Q: What surface of the target does the binder cover?

A: The target is the CRISPR-associated protein Csx16 from Betaproteobacteria. A 79-residue minibinder pairs its first strand with an exposed target strand, while two helices cover neighbouring loops and hydrophobic side chains. All structures and binding effects here are computed, so experiments could disagree.

Q: These are the starting sequences.

Target: MSTIFISRHPGAVEWMKNQPIRVDRWMTHLIPEDVHAGDIVIGTLPIHLAFEVCRRGARYIALEFTMPEEKRGKELPADELRTLSCKLEEFIISKPNLSYDSPALFGLL

Binder: GSNISTPGLYLDDDGNIVKMIRPLDGEEIELNLTLEESREYLDLFQEKYDAFEDEDFVLYFKVKDKMYYLVKKAYEARQ

A model of the two together, with the target as the first chain:
């Protein structure tokens, strides 16, 4: 069982390192063959790879950027955007016939 | 009986979203999507990913807003 963080954005990596979450592997791209049942994959993935993570019995936890309220509606230079805050949200992508009792980020927060 | 209450996107065998369970304005909602709604949402999901990969965060937040309003409109139409 491994916790894998997927991102090539230095701001996302820096933010993640400040969270109380242990990460076993830091990668820039997902290699689906490296994903095993019970793994936790954190990052930003296209829908088909997020589905594949879930199909392999792993948990997918999406990393999203958030806009600070004081900057909402303002034009921001690209370098300021790299310091944006993030949030984590577990994202199950699955077939409708499955019954789930998933404790979302329970045990990770 | 089975209970599908876990937040997520629920896809059929063709990769279309048939159900969505997620927060909206502080409440968890359950929403069955039409084929048209599913395709629009999936196109936006891909656009958000592409904007993130390009570090185009102006576009990224614009697409996130579009996704929010798609879900909100669909939910309100079903009340």
């Amino acid at each position: 069982m491994s916790t894998i963080f997927i991102s090539r954005h230095p701001g996302a990596v820096e933010w993640m390192k400040n969270q109380p979450i242990r990460v076993d592997r830091w990668m820039t791209h997902l290699i689906p063959e490296d994903v095993h049942a019970g793994d936790i994959v954190i990052g930003t993935l296209p829908i088909h790879l997020a589905f594949e993570v879930c199909r392999r019995g792993a948990r997918y936890i999406a990393l999203e950027f958030t806009m600070p309220e004081e900057k909402r509606g303002k034009e921001l230079p690209a370098d300021e955007l790299r310091t944006l805050s993030c949030k984590l949200e577990e994202f199950i992508i699955s077939k409708p016939n499955l019954s789930y009792d998933s404790p979302a980020l329970f045990g990770l927060l | 009986g089975s209970n599908i209450s876990t937040p997520g996107l629920y896809l059929d065998d063709d990769g279309n979203i048939v159900k969505m369970i997620r927060p909206l304005d502080g409440e968890e909602i359950e929403l069955n999507l039409t084929l048209e709604e599913s395709r629009e949402y999936l196109d936006l999901f891909q656009e958000k990913y592409d904007a993130f990969e390009d570090e185009d965060f102006v576009l990224y937040f614009k697409v996130k807003d579009k996704m929010y309003y798609l879900v909100k409109k669909a939910y309100e139409a079903r009340q």

Each variant is compared with the template, the best design so far. Binder Leu11 to Tyr: keep or toss?

A: Toss; predicted binding worsens. Leu11, in the first strand, rests against target Ile93 and makes a backbone hydrogen bond to Ser94. Tyr keeps both and adds side-chain contact with Ser94 and Lys95, but the binder shifts, suggesting that the ring fits poorly.

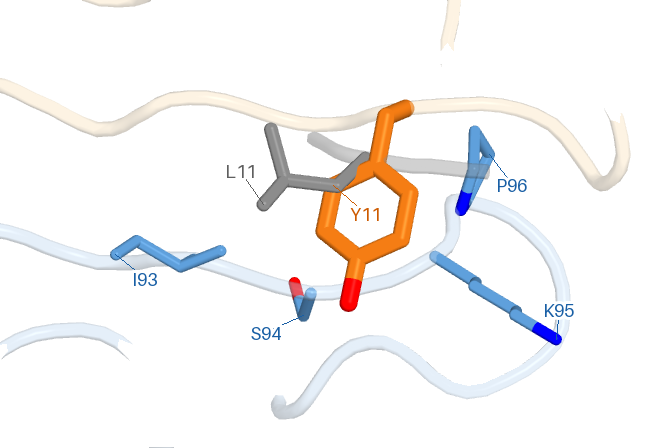
Leu11 to Tyr near target Ile93, Ser94, Lys95 and Pro96, with the old side chain gray, the new one orange and the target blue. Each close-up shows one of several predicted models, with close polar atoms joined by dashes; only those that persist from model to model count as bonds in the text.

Q: Briefly, Asp12 to Asn and binding?

A: No real effect is predicted. This loop residue only grazes the target, at Lys95 before and Ser94 after. The pose shifts, trading some strand contacts for others near target Glu89 and Glu90.

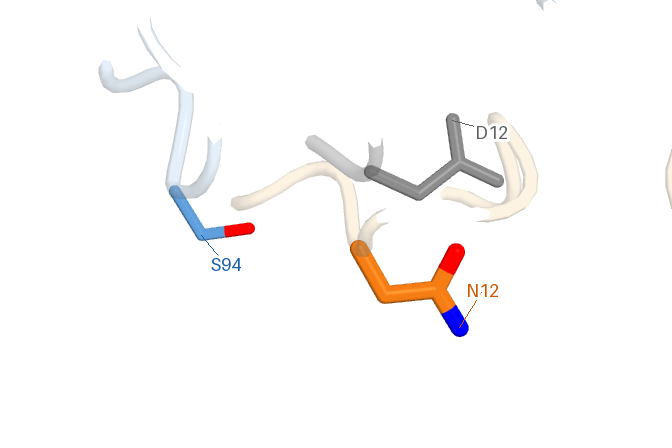
Asp12 to Asn beside target Ser94.

Q: Would Gly8 to Arg be preferred over the template?

A: Yes, it is predicted to bind better and becomes the template. Gly8 hardly reaches target Ile92, whereas Arg lies against it. Binder Ser5 also gains backbone hydrogen bonding to target Glu90. A side chain here probably adds buried surface and steadies the strand, which glycine leaves flexible.

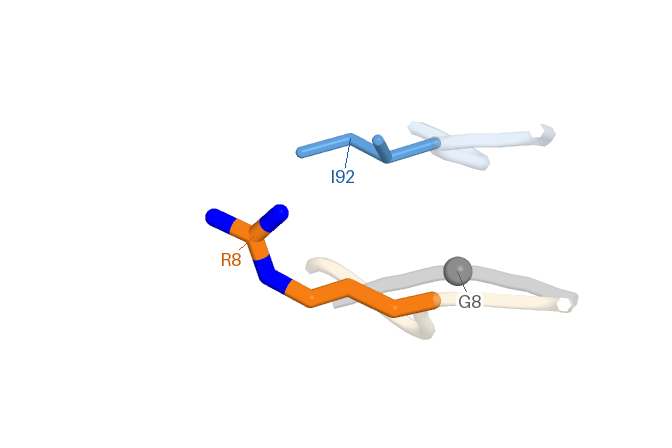
Gly8 to Arg beside target Ile92.

Q: Give me a call on Ile4 to Val: keep, cut, or indifferent?

A: Keep; modelled binding improves, so it joins the template. Ile4, in the opening loop, touches target Leu88, Glu89 and Glu90, while Val makes no lasting contact. Binder Phe45 gains target Pro46 but loses Phe91, and Ser5 loses its backbone bond. These contacts don't explain the gain.

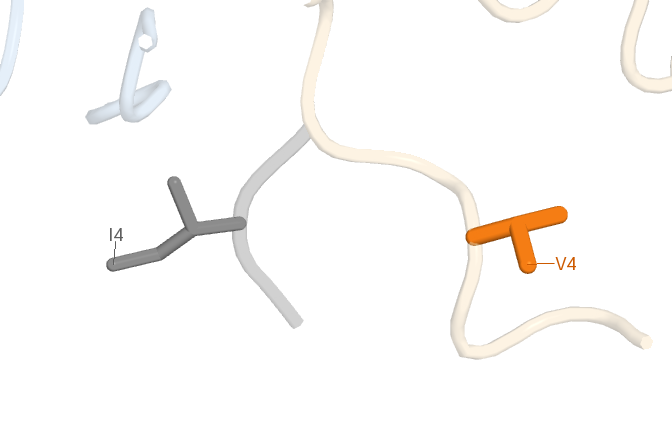
Ile4 to Val, with no target residue close enough to be drawn.

Q: Would you keep the Asp13 to Tyr variant or drop it?

A: Drop it; predicted binding suffers. From its loop, Asp13 forms a salt bridge with target Lys95. Tyr instead makes a backbone hydrogen bond to Lys95 and touches Leu109, which apparently doesn't repay the lost charge pairing.

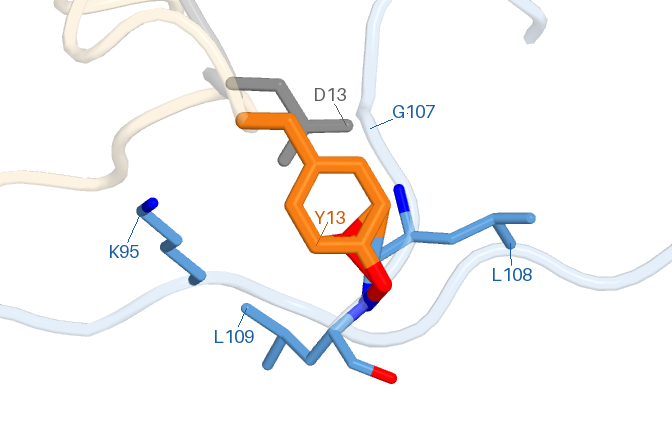
Asp13 to Tyr near target Lys95 and Leu109.

Q: If Leu11 to Lys were adopted, would it be worth keeping?

A: No, computed binding declines sharply. Leu11 now sits against target Phe51 and Ile93. Lys keeps those contacts and the backbone bond to Ser94, but placing a charge among hydrophobic residues is probably costly.

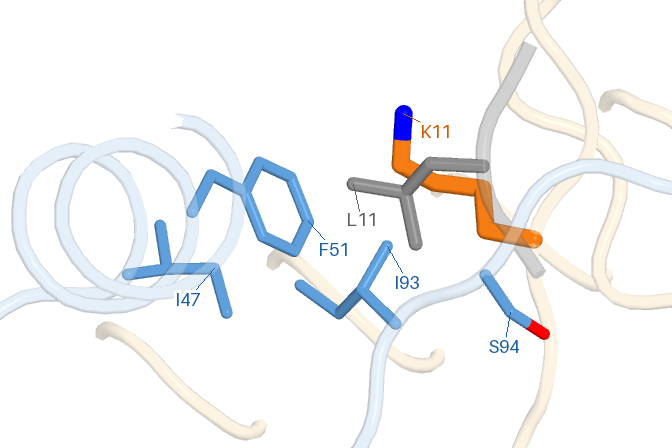
Leu11 to Lys near target Ile47, Phe51, Ile93 and Ser94.

Q: Binder Arg8 to His: keep or toss?

A: Either; predicted binding is about the same, so Arg stays. His also covers target Ile92 and adds a hydrogen bond to Ser94. Covering Ile92 seems to matter more than carrying a charge.

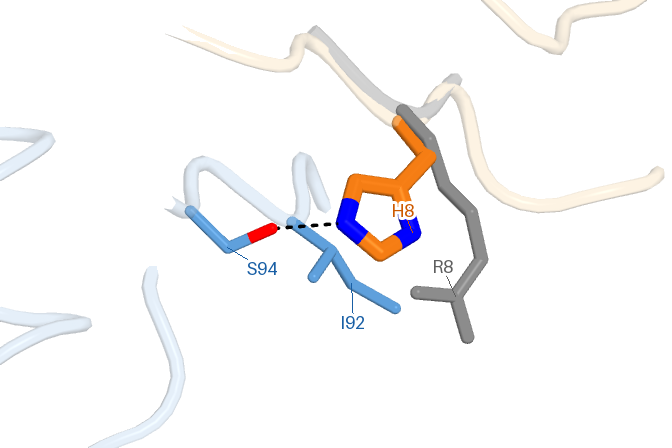
Binder Arg8 to His beside target Ile92 and Ser94.

Q: What does Val58 to Lys do to binding?

A: It impairs it, in the prediction. Val58, on the second helix, just brushes target Leu81, and Lys finds no steady partner. So small a contact change leaves the decline unexplained.

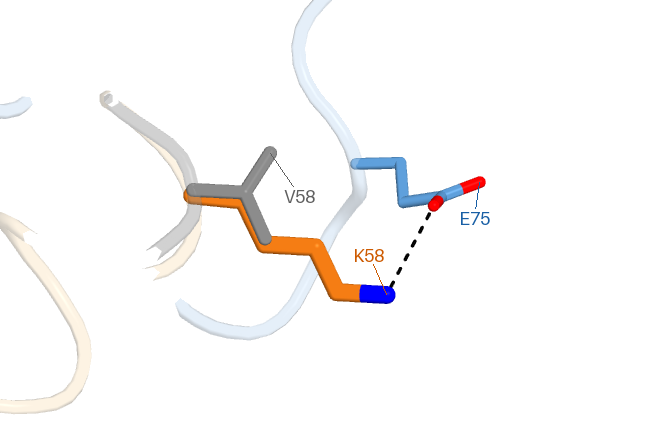
Val58 to Lys near target Glu75.

Q: Would Phe45 to Glu be preferred over the template?

A: No, the template is expected to bind better. Phe45, on the first helix, covers target Pro46 and Ile47, while Glu retains only Ile47. An acid is probably a poor match for this nonpolar patch.

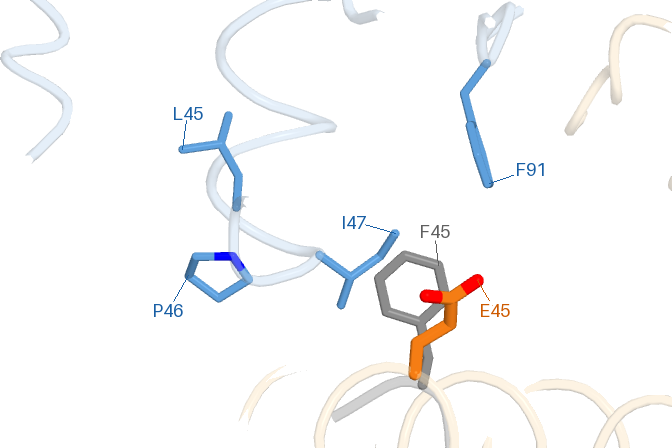
Phe45 to Glu near target Leu45, Pro46, Ile47 and Phe91.

Q: Your call on Tyr10 to His: keep, cut, or indifferent?

A: Cut; modelled binding worsens. Tyr10, in the first strand, leans on target Pro96, but His merely skims Ser94. Binder Asp13 also loses its salt bridge, and Phe45 its contact with target Pro46. The larger ring likely suits the proline better.

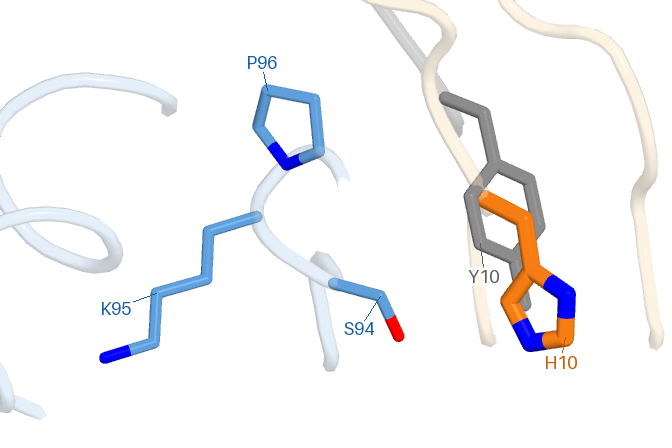
Tyr10 to His near target Ser94, Lys95 and Pro96.

Q: Would you keep or drop Leu9 to Lys?

A: Drop it; predicted binding suffers badly. Leu9 contacts target Ile93 and pairs its backbone with Ile92 and Ser94. Lys forms a salt bridge with Glu89, touches Phe91 and pairs with Glu90 and Ile92 instead. The strand has slipped along the target, and the new salt bridge apparently cannot replace the original hydrophobic fit.

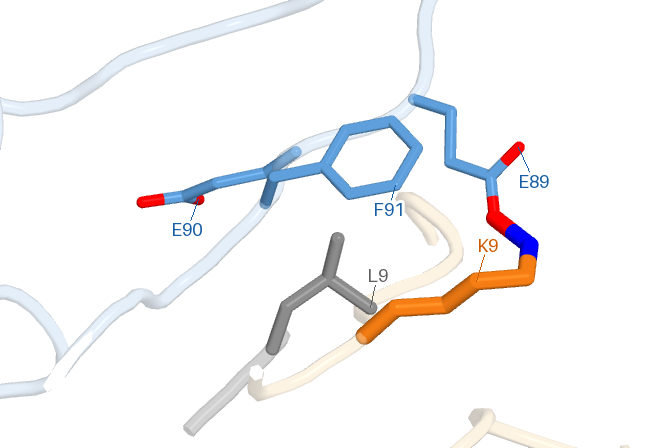
Leu9 to Lys near target Glu89, Glu90 and Phe91.

Q: Would Glu53 to Thr be worth adopting?

A: No, predicted binding falls steeply. Glu53, on the first helix, forms a salt bridge with the target's Arg8. With short, uncharged Thr, the binder cannot be placed reliably, so its new contacts are unknown. The charge pair may help anchor the helix.

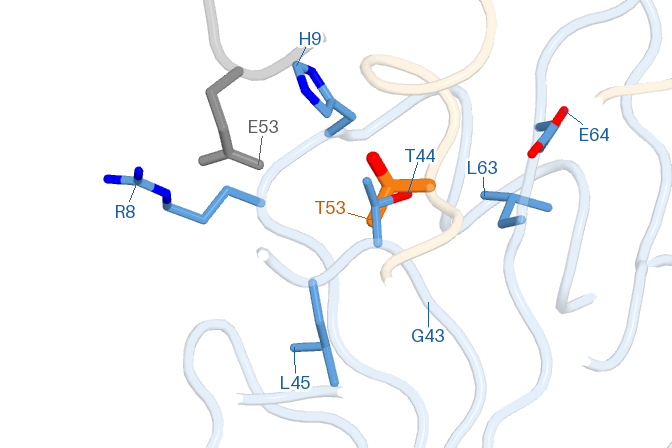
Glu53 to Thr, laid onto the template's pose near target Arg8, His9 and Thr44.

Q: Tyr10 to Gln: keep or toss?

A: Toss; computed binding is far worse. Like His, Gln gives up target Pro96 and scarcely meets Ser94, and binder Phe45 again loses target Pro46. New contacts from binder Val4 and Ser5 don't compensate, supporting a role for the tyrosine ring.

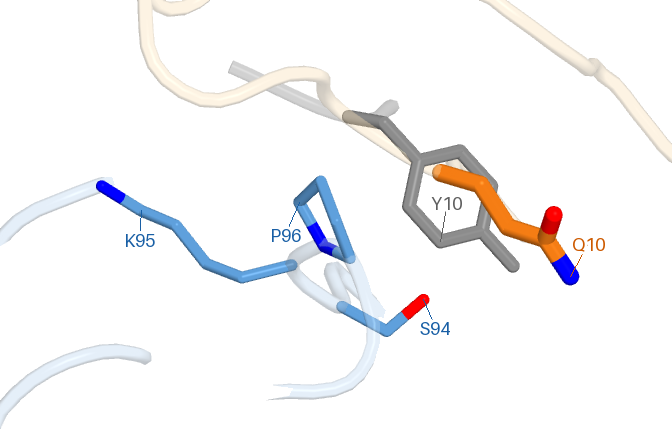
Tyr10 to Gln near target Ser94, Lys95 and Pro96.

Q: Briefly, Leu11 to Phe?

A: It greatly impairs predicted binding. Phe keeps Leu's contacts and adds target Ile47, but binder Phe45 loses target Pro46. Together with Tyr and Lys, this suggests that the site needs leucine's shape as well as its hydrophobicity.

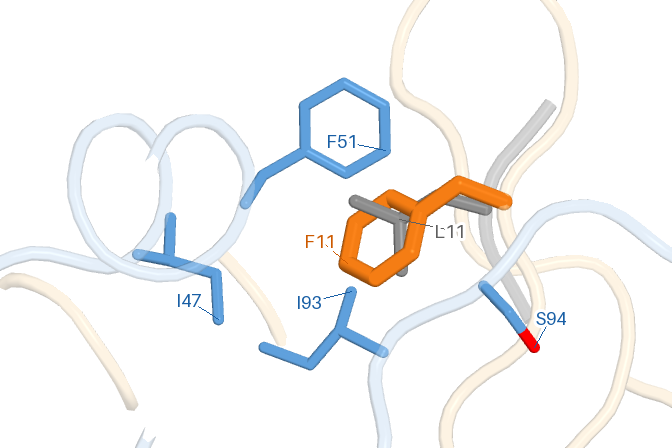
Leu11 to Phe near target Ile47, Phe51, Ile93 and Ser94.

Q: Would Pro7 to Val be preferred over the template?

A: Yes, it is expected to bind better and becomes the template. Both residues touch target Glu89 and Phe91 and pair with the Ile92 backbone. Val also has the backbone NH that proline lacks and hydrogen-bonds to Glu90, plausibly extending the strand pairing. Binder Val4 now settles against target Leu88 through Glu90, although Asp13 loses its salt bridge.

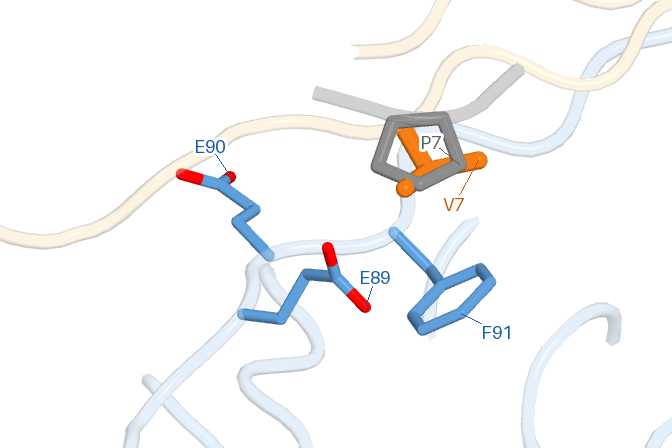
Pro7 to Val beside target Glu89, Glu90 and Phe91.

Q: Phe52 to Glu: keep, cut, or indifferent?

A: Indifferent; modelled binding is essentially flat, so Phe stays. At this first-helix position, both residues contact target His9, Thr44 and Phe65. Glu adds a hydrogen bond to Thr44 and a backbone one to His9, perhaps offsetting the lost ring.

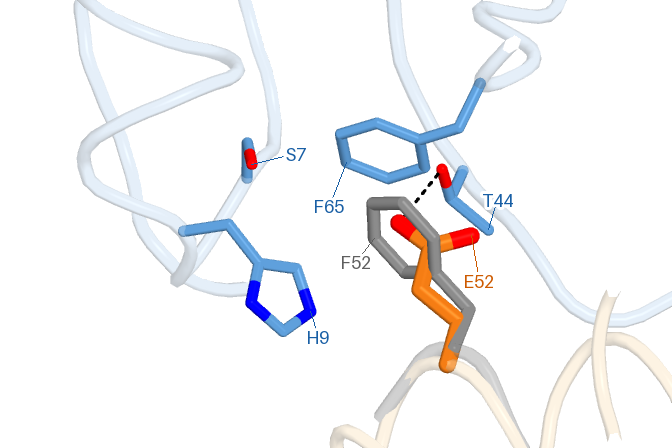
Phe52 to Glu near target Ser7, His9, Thr44 and Phe65.

Q: Which design is best overall?

A: The one carrying Ile4 to Val, Pro7 to Val and Gly8 to Arg. It is predicted to bind far better than the start, with a confidently modelled interface.

Its sequence: GSNVSTVRLYLDDDGNIVKMIRPLDGEEIELNLTLEESREYLDLFQEKYDAFEDEDFVLYFKVKDKMYYLVKKAYEARQ

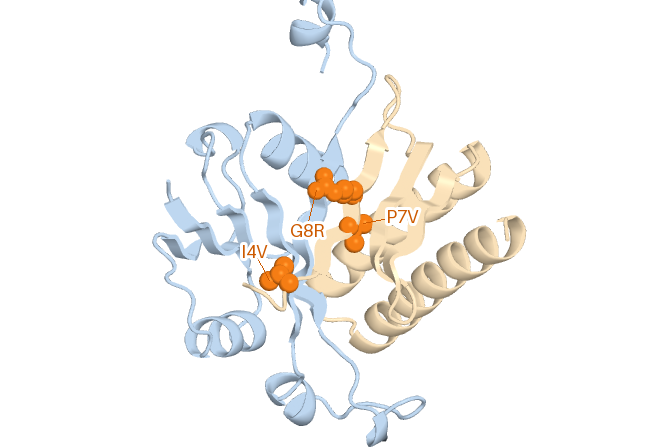
The final complex, with the target pale blue, the binder pale orange and the substituted side chains as orange spheres.

Q: What does this target want from a binder?

A: The predictions favor a strand paired with target Glu90 through Ser94. On the binder, that means Val rather than Pro at 7, Arg or His at 8 to cover target Ile92, and Leu at 9 and 11 against target Phe91, Ile93 and Phe51. They also prefer Val at 4, Tyr at 10, Asp at 13 and Val at 58, though these lack steady contacts at 10, 13 and 58 in the final complex.

On the helices, they favor Phe45 over target Pro46 and Ile47, and Glu53 opposite target Arg8, while position 52 accepts Phe or Glu. Binder Phe57, Tyr60 and Phe61 surround target Phe65, and Lys48 and Lys64 pair with target Glu64, but those binder positions are untested. The predictions argue against charges at 9, 11 and 45, aromatic rings at 11, smaller polar residues at 10, and losing the acid at 53.